Fitting an antibody to a DUF7662 domain

A site that mixes oily side chains with charged ones poses a double problem: a binder has to cover the nonpolar surface while supplying partners for the charges it takes out of water. Here that site lies on a DUF7662 domain-containing protein from Eubacteriales, and the binder is an antibody Fv. All structures and binding effects described here are computed, not measured.

Target sequence: MGMPKGDKYIGLTRFLEKSNEDKLTLSFAQIESLIGDSLPLSAKVHRAFWSNTKTHSVAYGWMNANYRTIDVDLGNELITFKKS

Starting design: VH: EVQLQESGPSLVKPSQTLSLTCSVTGDSSALNVWSWIRKFPGNKLEYMGYIIYLGRTFYHPSLKSRISITRDTSKNQHYLQLSSVTTEDTATYYCANDIKIYWGEGTLVTVSA VL: DIVLTQSPATLSVTPGDSVSLSCRASQSIKKSLHWYQQKSHESPRLLIKYAFIRMSGIPSRFSGSGSGTDFTLSINSVETEDFGMYFCQQVRGKLDTFGGGTKLEIK

Folding the sequences together gives this model.
Amino acid sequence: MGMPKGDKYIGLTRFLEKSNEDKLTLSFAQIESLIGDSLPLSAKVHRAFWSNTKTHSVAYGWMNANYRTIDVDLGNELITFKKS
Amino acid sequence: EVQLQESGPSLVKPSQTLSLTCSVTGDSSALNVWSWIRKFPGNKLEYMGYIIYLGRTFYHPSLKSRISITRDTSKNQHYLQLSSVTTEDTATYYCANDIKIYWGEGTLVTVSA
Amino acid sequence: DIVLTQSPATLSVTPGDSVSLSCRASQSIKKSLHWYQQKSHESPRLLIKYAFIRMSGIPSRFSGSGSGTDFTLSINSVETEDFGMYFCQQVRGKLDTFGGGTKLEIK
């Protein structure tokens, strides 16, 4: 199956593309709601999961919308995205 | 199960305002993009615009002077208003969820004197 | 606006034939293209999202390909329930646009 990287995260991409906000902070729960699926455990315990690299399938979720992560707050379960 | 249903008058006179309601059931997501799309006679589709959870809207440039999309989150509804209609606005109107890619059943609105 | 041009406008075939439907974008949309089937008086049915991801419940005879400006929906061995209208939708950015459609009809 030739599924593209980031298919699970399409809902995040579409939301970011349409929001047009310069900066946006989303909780893990909000991201899960946008994608219609749970985040893996690694999202909740490893800062590297949220790195701005296309070697991670999740990064397509925001990078395809021309956003970058600029803050990862695992303790409060918050990710801040900024327009590139 | 998510369902979207359009409602409103099926016949509108020229120069009046077309007003439609999209009622959403089964979707508890707070962060969505709700759009309106219409299909003209002859099968041409036009993306009219959208409203996001935060209330920000986007409108097709050709409609910007006549269109308003609003929402009432307590009722899980969003609304389309299109002012100063002409017979060229006769179409089937759909509401849609852009994130999960769901469409309503559509409602035919005829603009006729 | 990003213009999508679908061809052919009408495709007349016999059940069992294999067909390809074309959608061309006026500028690159990468893989941001959806394919729909729409039968008379029904809402559009999503077949393929993001150029080649087949939706659950869609028969394997449907497949999508392409990237950039040229996209194809393929139907291998058309069945009688496949006749109807097919539309592409580009979904890059804020303003979505649609192709004019291809009518798949029985010969």

Binder residues are marked VH or VL and numbered sequentially along each chain, not by an antibody numbering scheme. In the starting model, VH L31, V33 and I99 gather around target F15, while VH D98 and VL D96 pair with target R14 and K18. This design is the first running best, and each new design is built on the running best and compared with it.

Q: What does VH D98->E, in CDR-H3, do?

A: Predicted affinity is lower. The aspartate forms salt bridges with target R14 and K18, whereas glutamate keeps only the one to R14. The charge is unchanged, so the extra methylene probably puts the carboxylate in a less useful place. The starting design stays.

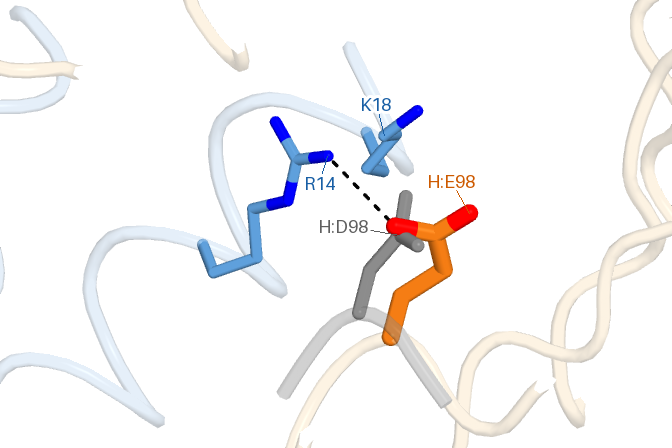
VH D98->E is shown with the old side chain in gray, the new one in orange, and target R14 and K18 in blue. Each close-up shows one of several predicted models, with close polar atoms joined by dashes; a bond that most other predictions lack is treated as absent in the text.

Q: How does VL K94->R, in CDR-L3, fare?

A: It brings a predicted gain and becomes the running best. Lysine only grazes target E17, K18 and N20. Arginine rests against N20 and hydrogen-bonds to K18 through its own backbone, and elsewhere VH Y53 comes to touch target F15. The broad guanidinium group may seat the loop better at the same charge.

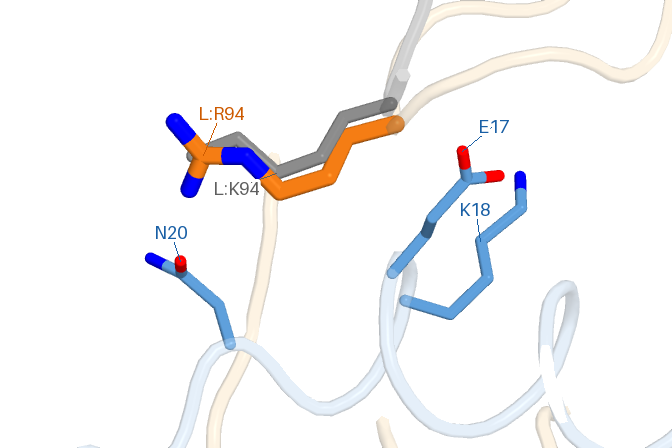
VL K94->R appears beside target E17, K18 and N20.

Q: What follows from VH V33->E + VL G93->Y?

A: The predicted loss is large, and the pair is dropped. In the running best, VH V33 in CDR-H1 lies against target F15 and K18, and the backbone of VL G93 in CDR-L3 hydrogen-bonds to target E17. The variant cannot be placed reliably, so its contacts are unknown. Burying an acid beside a phenyl ring could be costly, as could crowding a glycine position with tyrosine.

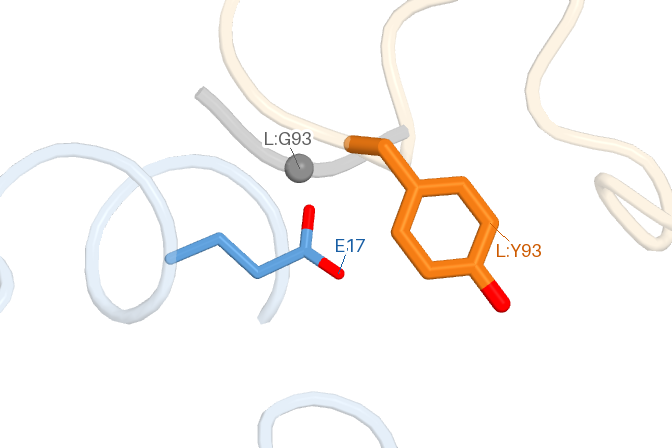
VL G93->Y is shown near target E17, with the variant laid onto the earlier design's pose.

Q: What is the effect of VL F52->L + VL V91->L?

A: Computed binding goes down. The ring of VL F52 in CDR-L2 lies against target P4, while leucine there finds no lasting contact. VL L91 in CDR-L3 keeps valine's packing and backbone hydrogen bond with target R14. The lost ring contact is the visible difference, though either replacement could be responsible.

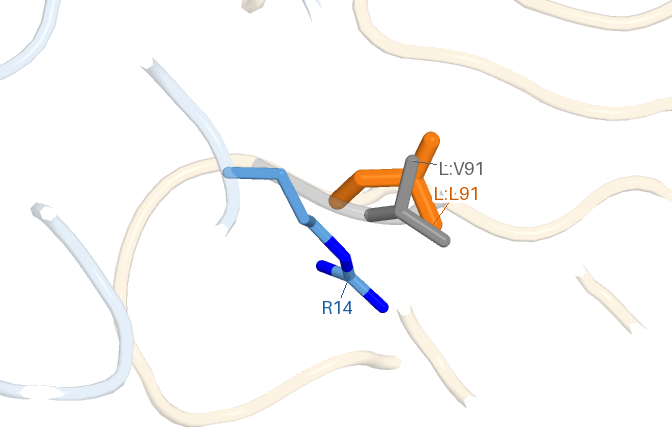
VL V91->L is drawn with target R14.

Q: How does the interface respond to VH I52->Y + VL V91->F?

A: The modelled interface deteriorates. VH position 52, in CDR-H2, touches target S19 with either side chain. VL F91 lies against target I10 and R14 but lacks valine's backbone hydrogen bond to R14. The backbone bonds from VL G93 and R94 to target E17 and K18 also vanish, as does the contact of VL F52 with target P4. The added bulk may push VL out of register.

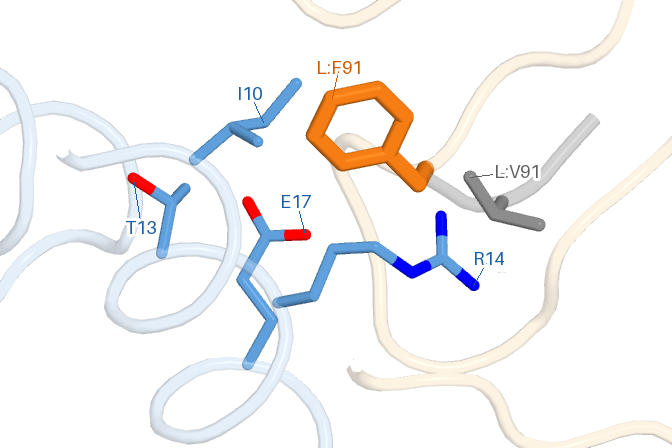
VL V91->F sits among target I10, T13, R14 and E17.

Q: What happens with VH R56->S + VL K31->R?

A: The pair is predicted to be neutral and is not kept. In CDR-H2, serine trades arginine's salt bridge and packing with target E21 for a hydrogen bond. In CDR-L1, VL R31 retains lysine's salt bridge to target D7 and also reaches target P4. A loss and a gain may cancel, or both may be small.

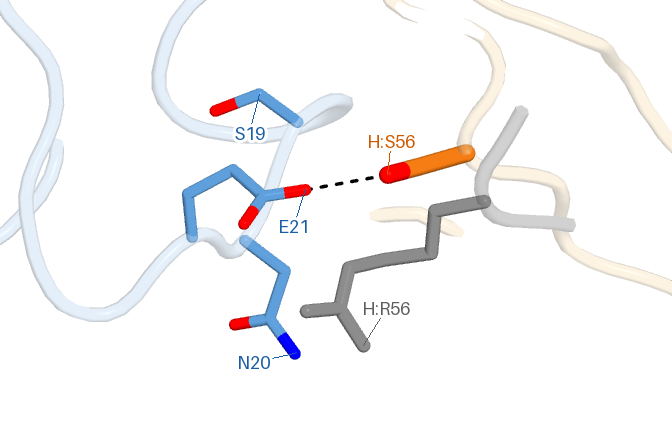
VH R56->S is shown alongside target S19, N20 and E21.

Q: Where does VH I99->V + VL V91->S lead?

A: It leads to a predicted loss. In CDR-H3, VH V99 still meets target F15 and adds G11. VL S91 hydrogen-bonds to target R14 but gives up valine's packing and backbone bond there. VH L54 and VL G93 lose their contacts with target E21 and E17, although VH D98 and VL I53 gain others with target R14 and D7. Reduced nonpolar cover for R14 is a plausible cause, but it is not tested alone.

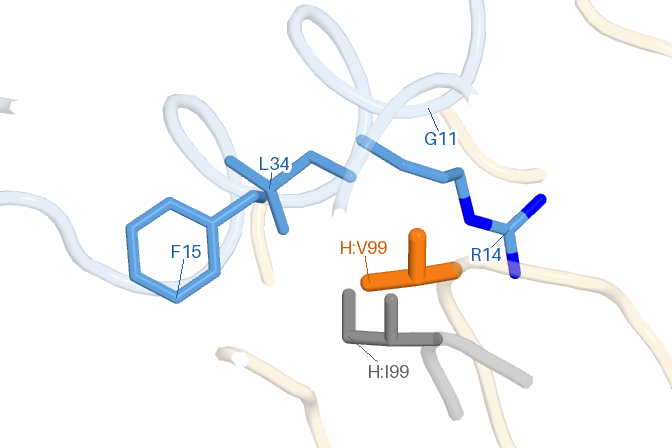
VH I99->V appears with target G11, R14, F15 and L34.

Q: What does VL R92->K, in CDR-L3, do?

A: Predicted affinity is about the same, so arginine stays. It only brushes target E17, and lysine makes similarly faint contact with target R14 and E17. Exchanging basic residues at so loosely engaged a position probably alters little.

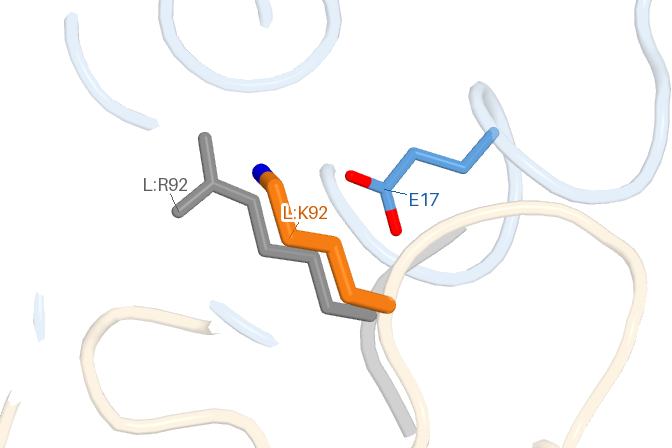
VL R92->K is drawn near target E17.

Q: How does VL F52->Y + VL R94->P fare?

A: The combination is predicted to be deleterious. VL Y52 hydrogen-bonds to target D7 in place of the ring contact with P4. VL P94 keeps a backbone hydrogen bond to target K18 but loses arginine's contact with N20, and neighbouring VL G93 lets go of target E17. New contacts from VH I99 to target L34 and from VL I53 to target D7 apparently do not compensate. Either replacement could carry the cost.

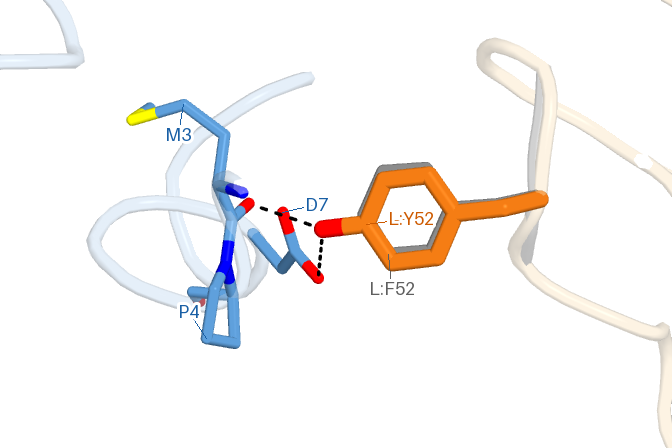
VL F52->Y is shown with target M3, P4 and D7, the old binder laid onto the new pose.

Q: What is the effect of VH Y50->A, in CDR-H2?

A: Computed binding goes down sharply. Tyrosine lies along target K18 and hydrogen-bonds to its backbone, and alanine is too short to do either. VH I52 and VL R94 pick up contacts with K18, while VH L54 leaves target E21. As this replacement is made alone, it points to the tyrosine as an anchor that its neighbours cannot stand in for.

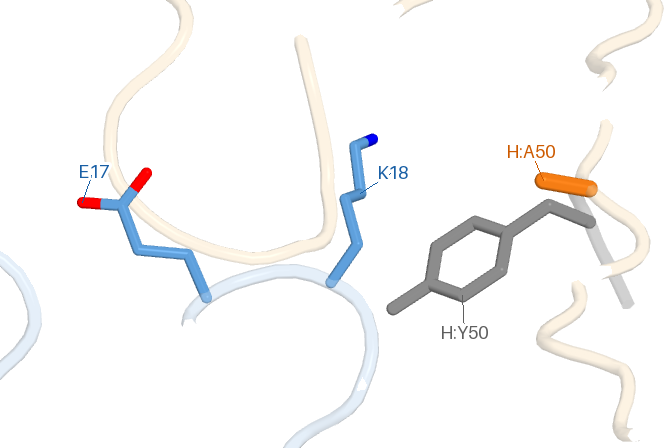
VH Y50->A appears beside target E17 and K18.

Q: What follows from VH V33->I + VH R56->S?

A: The modelled interface holds level, and neither replacement is kept. VH I33 touches target F15 and K18 as valine does, VH S56 again offers target E21 a hydrogen bond in place of a salt bridge, and VL R94 adds contact with target K18. Serine has now appeared in two neutral designs, which suggests that this salt bridge is dispensable.

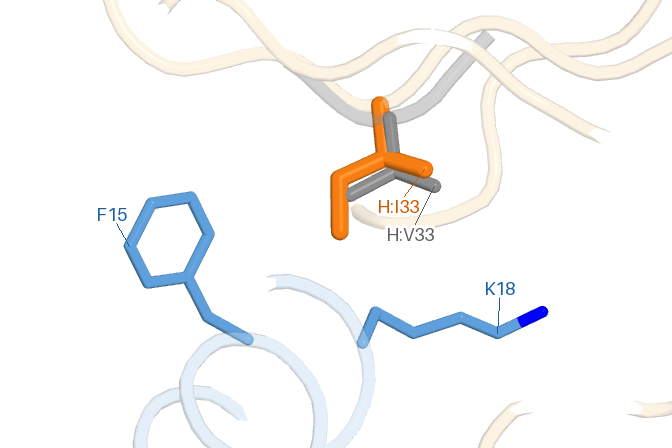
VH V33->I is drawn with target F15 and K18.

Q: What happens with VH A30->D, in CDR-H1?

A: Computed binding is essentially unchanged, and alanine stays. It has no persistent contact with the target, and aspartate merely skims target S33. The new charge probably remains in water.

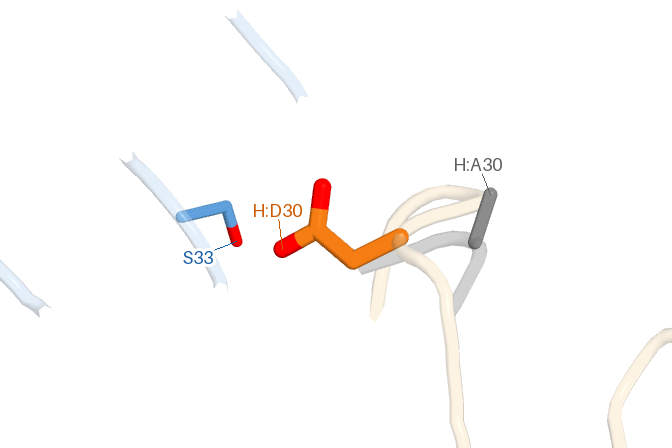
VH A30->D is shown near target S33.

Q: How does the interface respond to VH L31->V + VL K31->R?

A: The modelled interface improves, and both replacements join VL R94 in the running best. In CDR-H1, valine keeps leucine's contacts with target F15, Q30 and L34. VL R31 again adds target P4 to the salt bridge with D7. Elsewhere, VH R56 gains contact with target N20 and VH I99 with target L34, so the smaller valine may let VH settle closer. Neither replacement is tested alone, however, and the credit belongs to the pair.

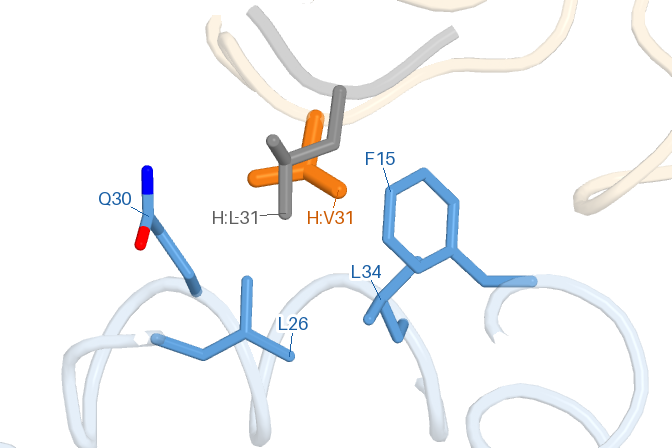
VH L31->V sits among target F15, L26, Q30 and L34.

Q: Where does VH I99->L + VL R31->V lead?

A: Predicted affinity is lower. VH L99 still touches target R14 and F15 but no longer reaches L34. VL V31 keeps target P4 but cannot form the salt bridge with D7, and VH S29 loses its hydrogen bond to target S33. Both the altered branching and the missing charge may contribute.

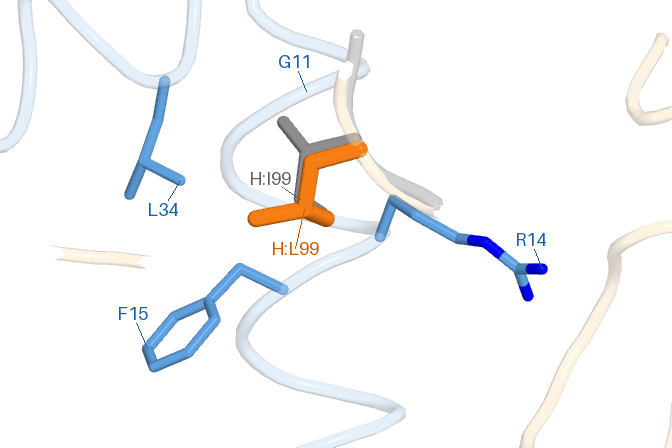
VH I99->L appears with target G11, R14, F15 and L34.

Q: What does VH V33->L + VH I52->V do?

A: The result is a predicted loss. VH L33 keeps target K18 but loses F15, even as VH V52 adds F15 to its contact with S19 and VL R94 leans on K18. Valine and isoleucine at VH position 33 both reach F15, so branching at the beta carbon may suit that spot, although the accompanying replacement leaves this uncertain.

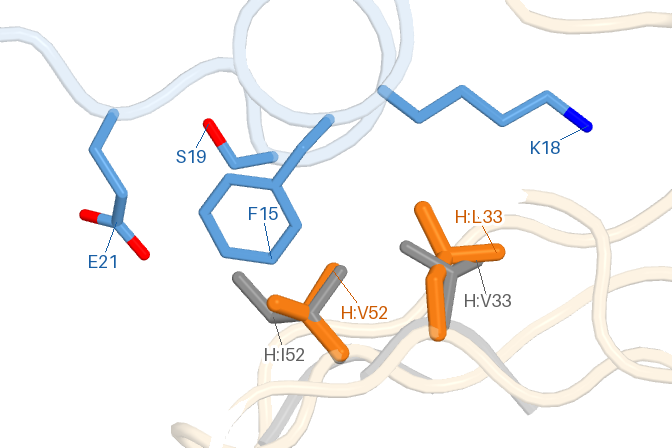
VH V33->L + VH I52->V is drawn with target F15, K18, S19 and E21.

Q: How does VH V31->Y fare?

A: It is predicted to be deleterious. Valine fits against target F15, Q30 and L34, whereas tyrosine touches Q30 and S33 and leaves the hydrophobic residues behind. The ring seems too large for a space that accepts valine or leucine.

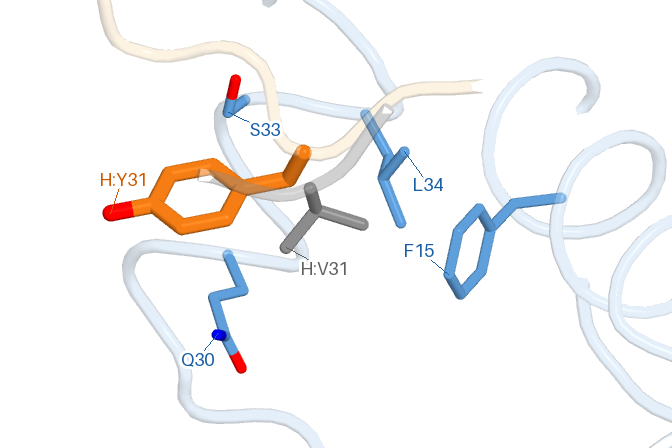
VH V31->Y is shown beside target F15, Q30, S33 and L34.

Q: What does VH A30->D do now that its neighbour is VH V31?

A: It is again predicted to be neutral and is not kept. Unlike alanine, aspartate hydrogen-bonds to target Q30, but VH R56 loses contact with target N20. An exposed hydrogen bond may gain little over the bonds to water that it replaces.

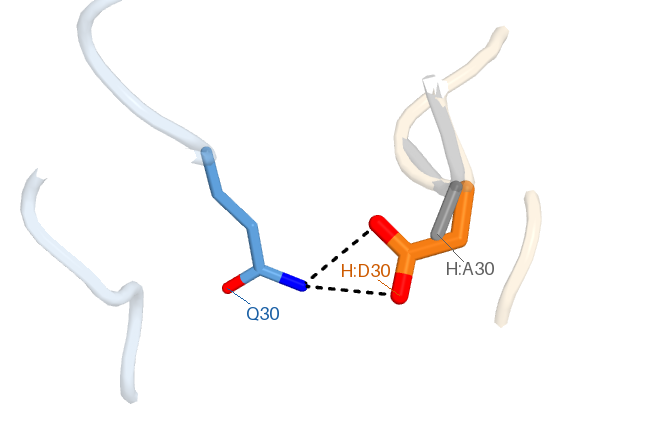
VH A30->D appears next to target Q30.

The best design overall carries VH L31->V + VL K31->R + VL K94->R. Its predicted affinity is far higher than that of the starting design, and its interface is modelled with confidence.

Final design: VH: EVQLQESGPSLVKPSQTLSLTCSVTGDSSAVNVWSWIRKFPGNKLEYMGYIIYLGRTFYHPSLKSRISITRDTSKNQHYLQLSSVTTEDTATYYCANDIKIYWGEGTLVTVSA VL: DIVLTQSPATLSVTPGDSVSLSCRASQSIKRSLHWYQQKSHESPRLLIKYAFIRMSGIPSRFSGSGSGTDFTLSINSVETEDFGMYFCQQVRGRLDTFGGGTKLEIK

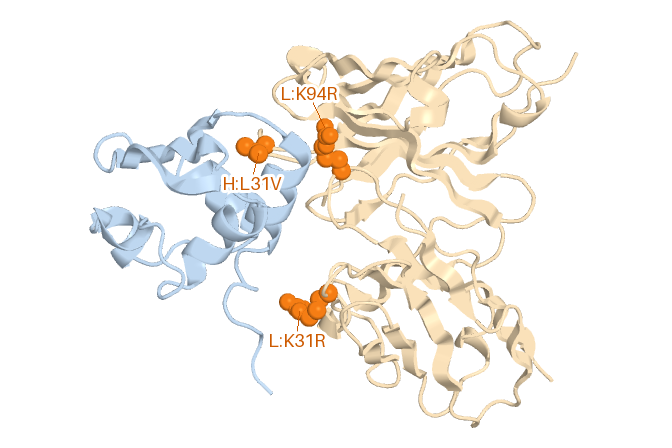
The whole final complex is shown with the target in pale blue, the binder in pale orange, and the side chains that differ from the start as orange spheres.

The predictions favor a binder that surrounds target R14, F15 and K18 with closely fitted partners. Around K18, they call for tyrosine at VH 50, aspartate over glutamate at VH 98, and arginine over lysine at VL 94, each supported by a single replacement. VH Y47 and VL D96 complete that polar network in the model but are untested. Around F15, they favor compact aliphatic residues: valine at VH 31, valine or isoleucine at VH 33, and isoleucine at VH 99. On VL, the favored set has V91 against target R14, F52 against target P4, and R31 spanning target P4 and D7. These aliphatic and VL preferences rest mostly on paired replacements.

VH 30, VH 56 and VL 92 appear tolerant of the replacements tried, with no predicted benefit. The models argue against removing the ring of VH Y50, lengthening VH D98 or putting tyrosine at VH 31. With less certainty, they also argue against placing an acid beside target F15 or adding bulk at VL 91 and 93, where the binder's backbone lies close enough to hydrogen-bond to the target.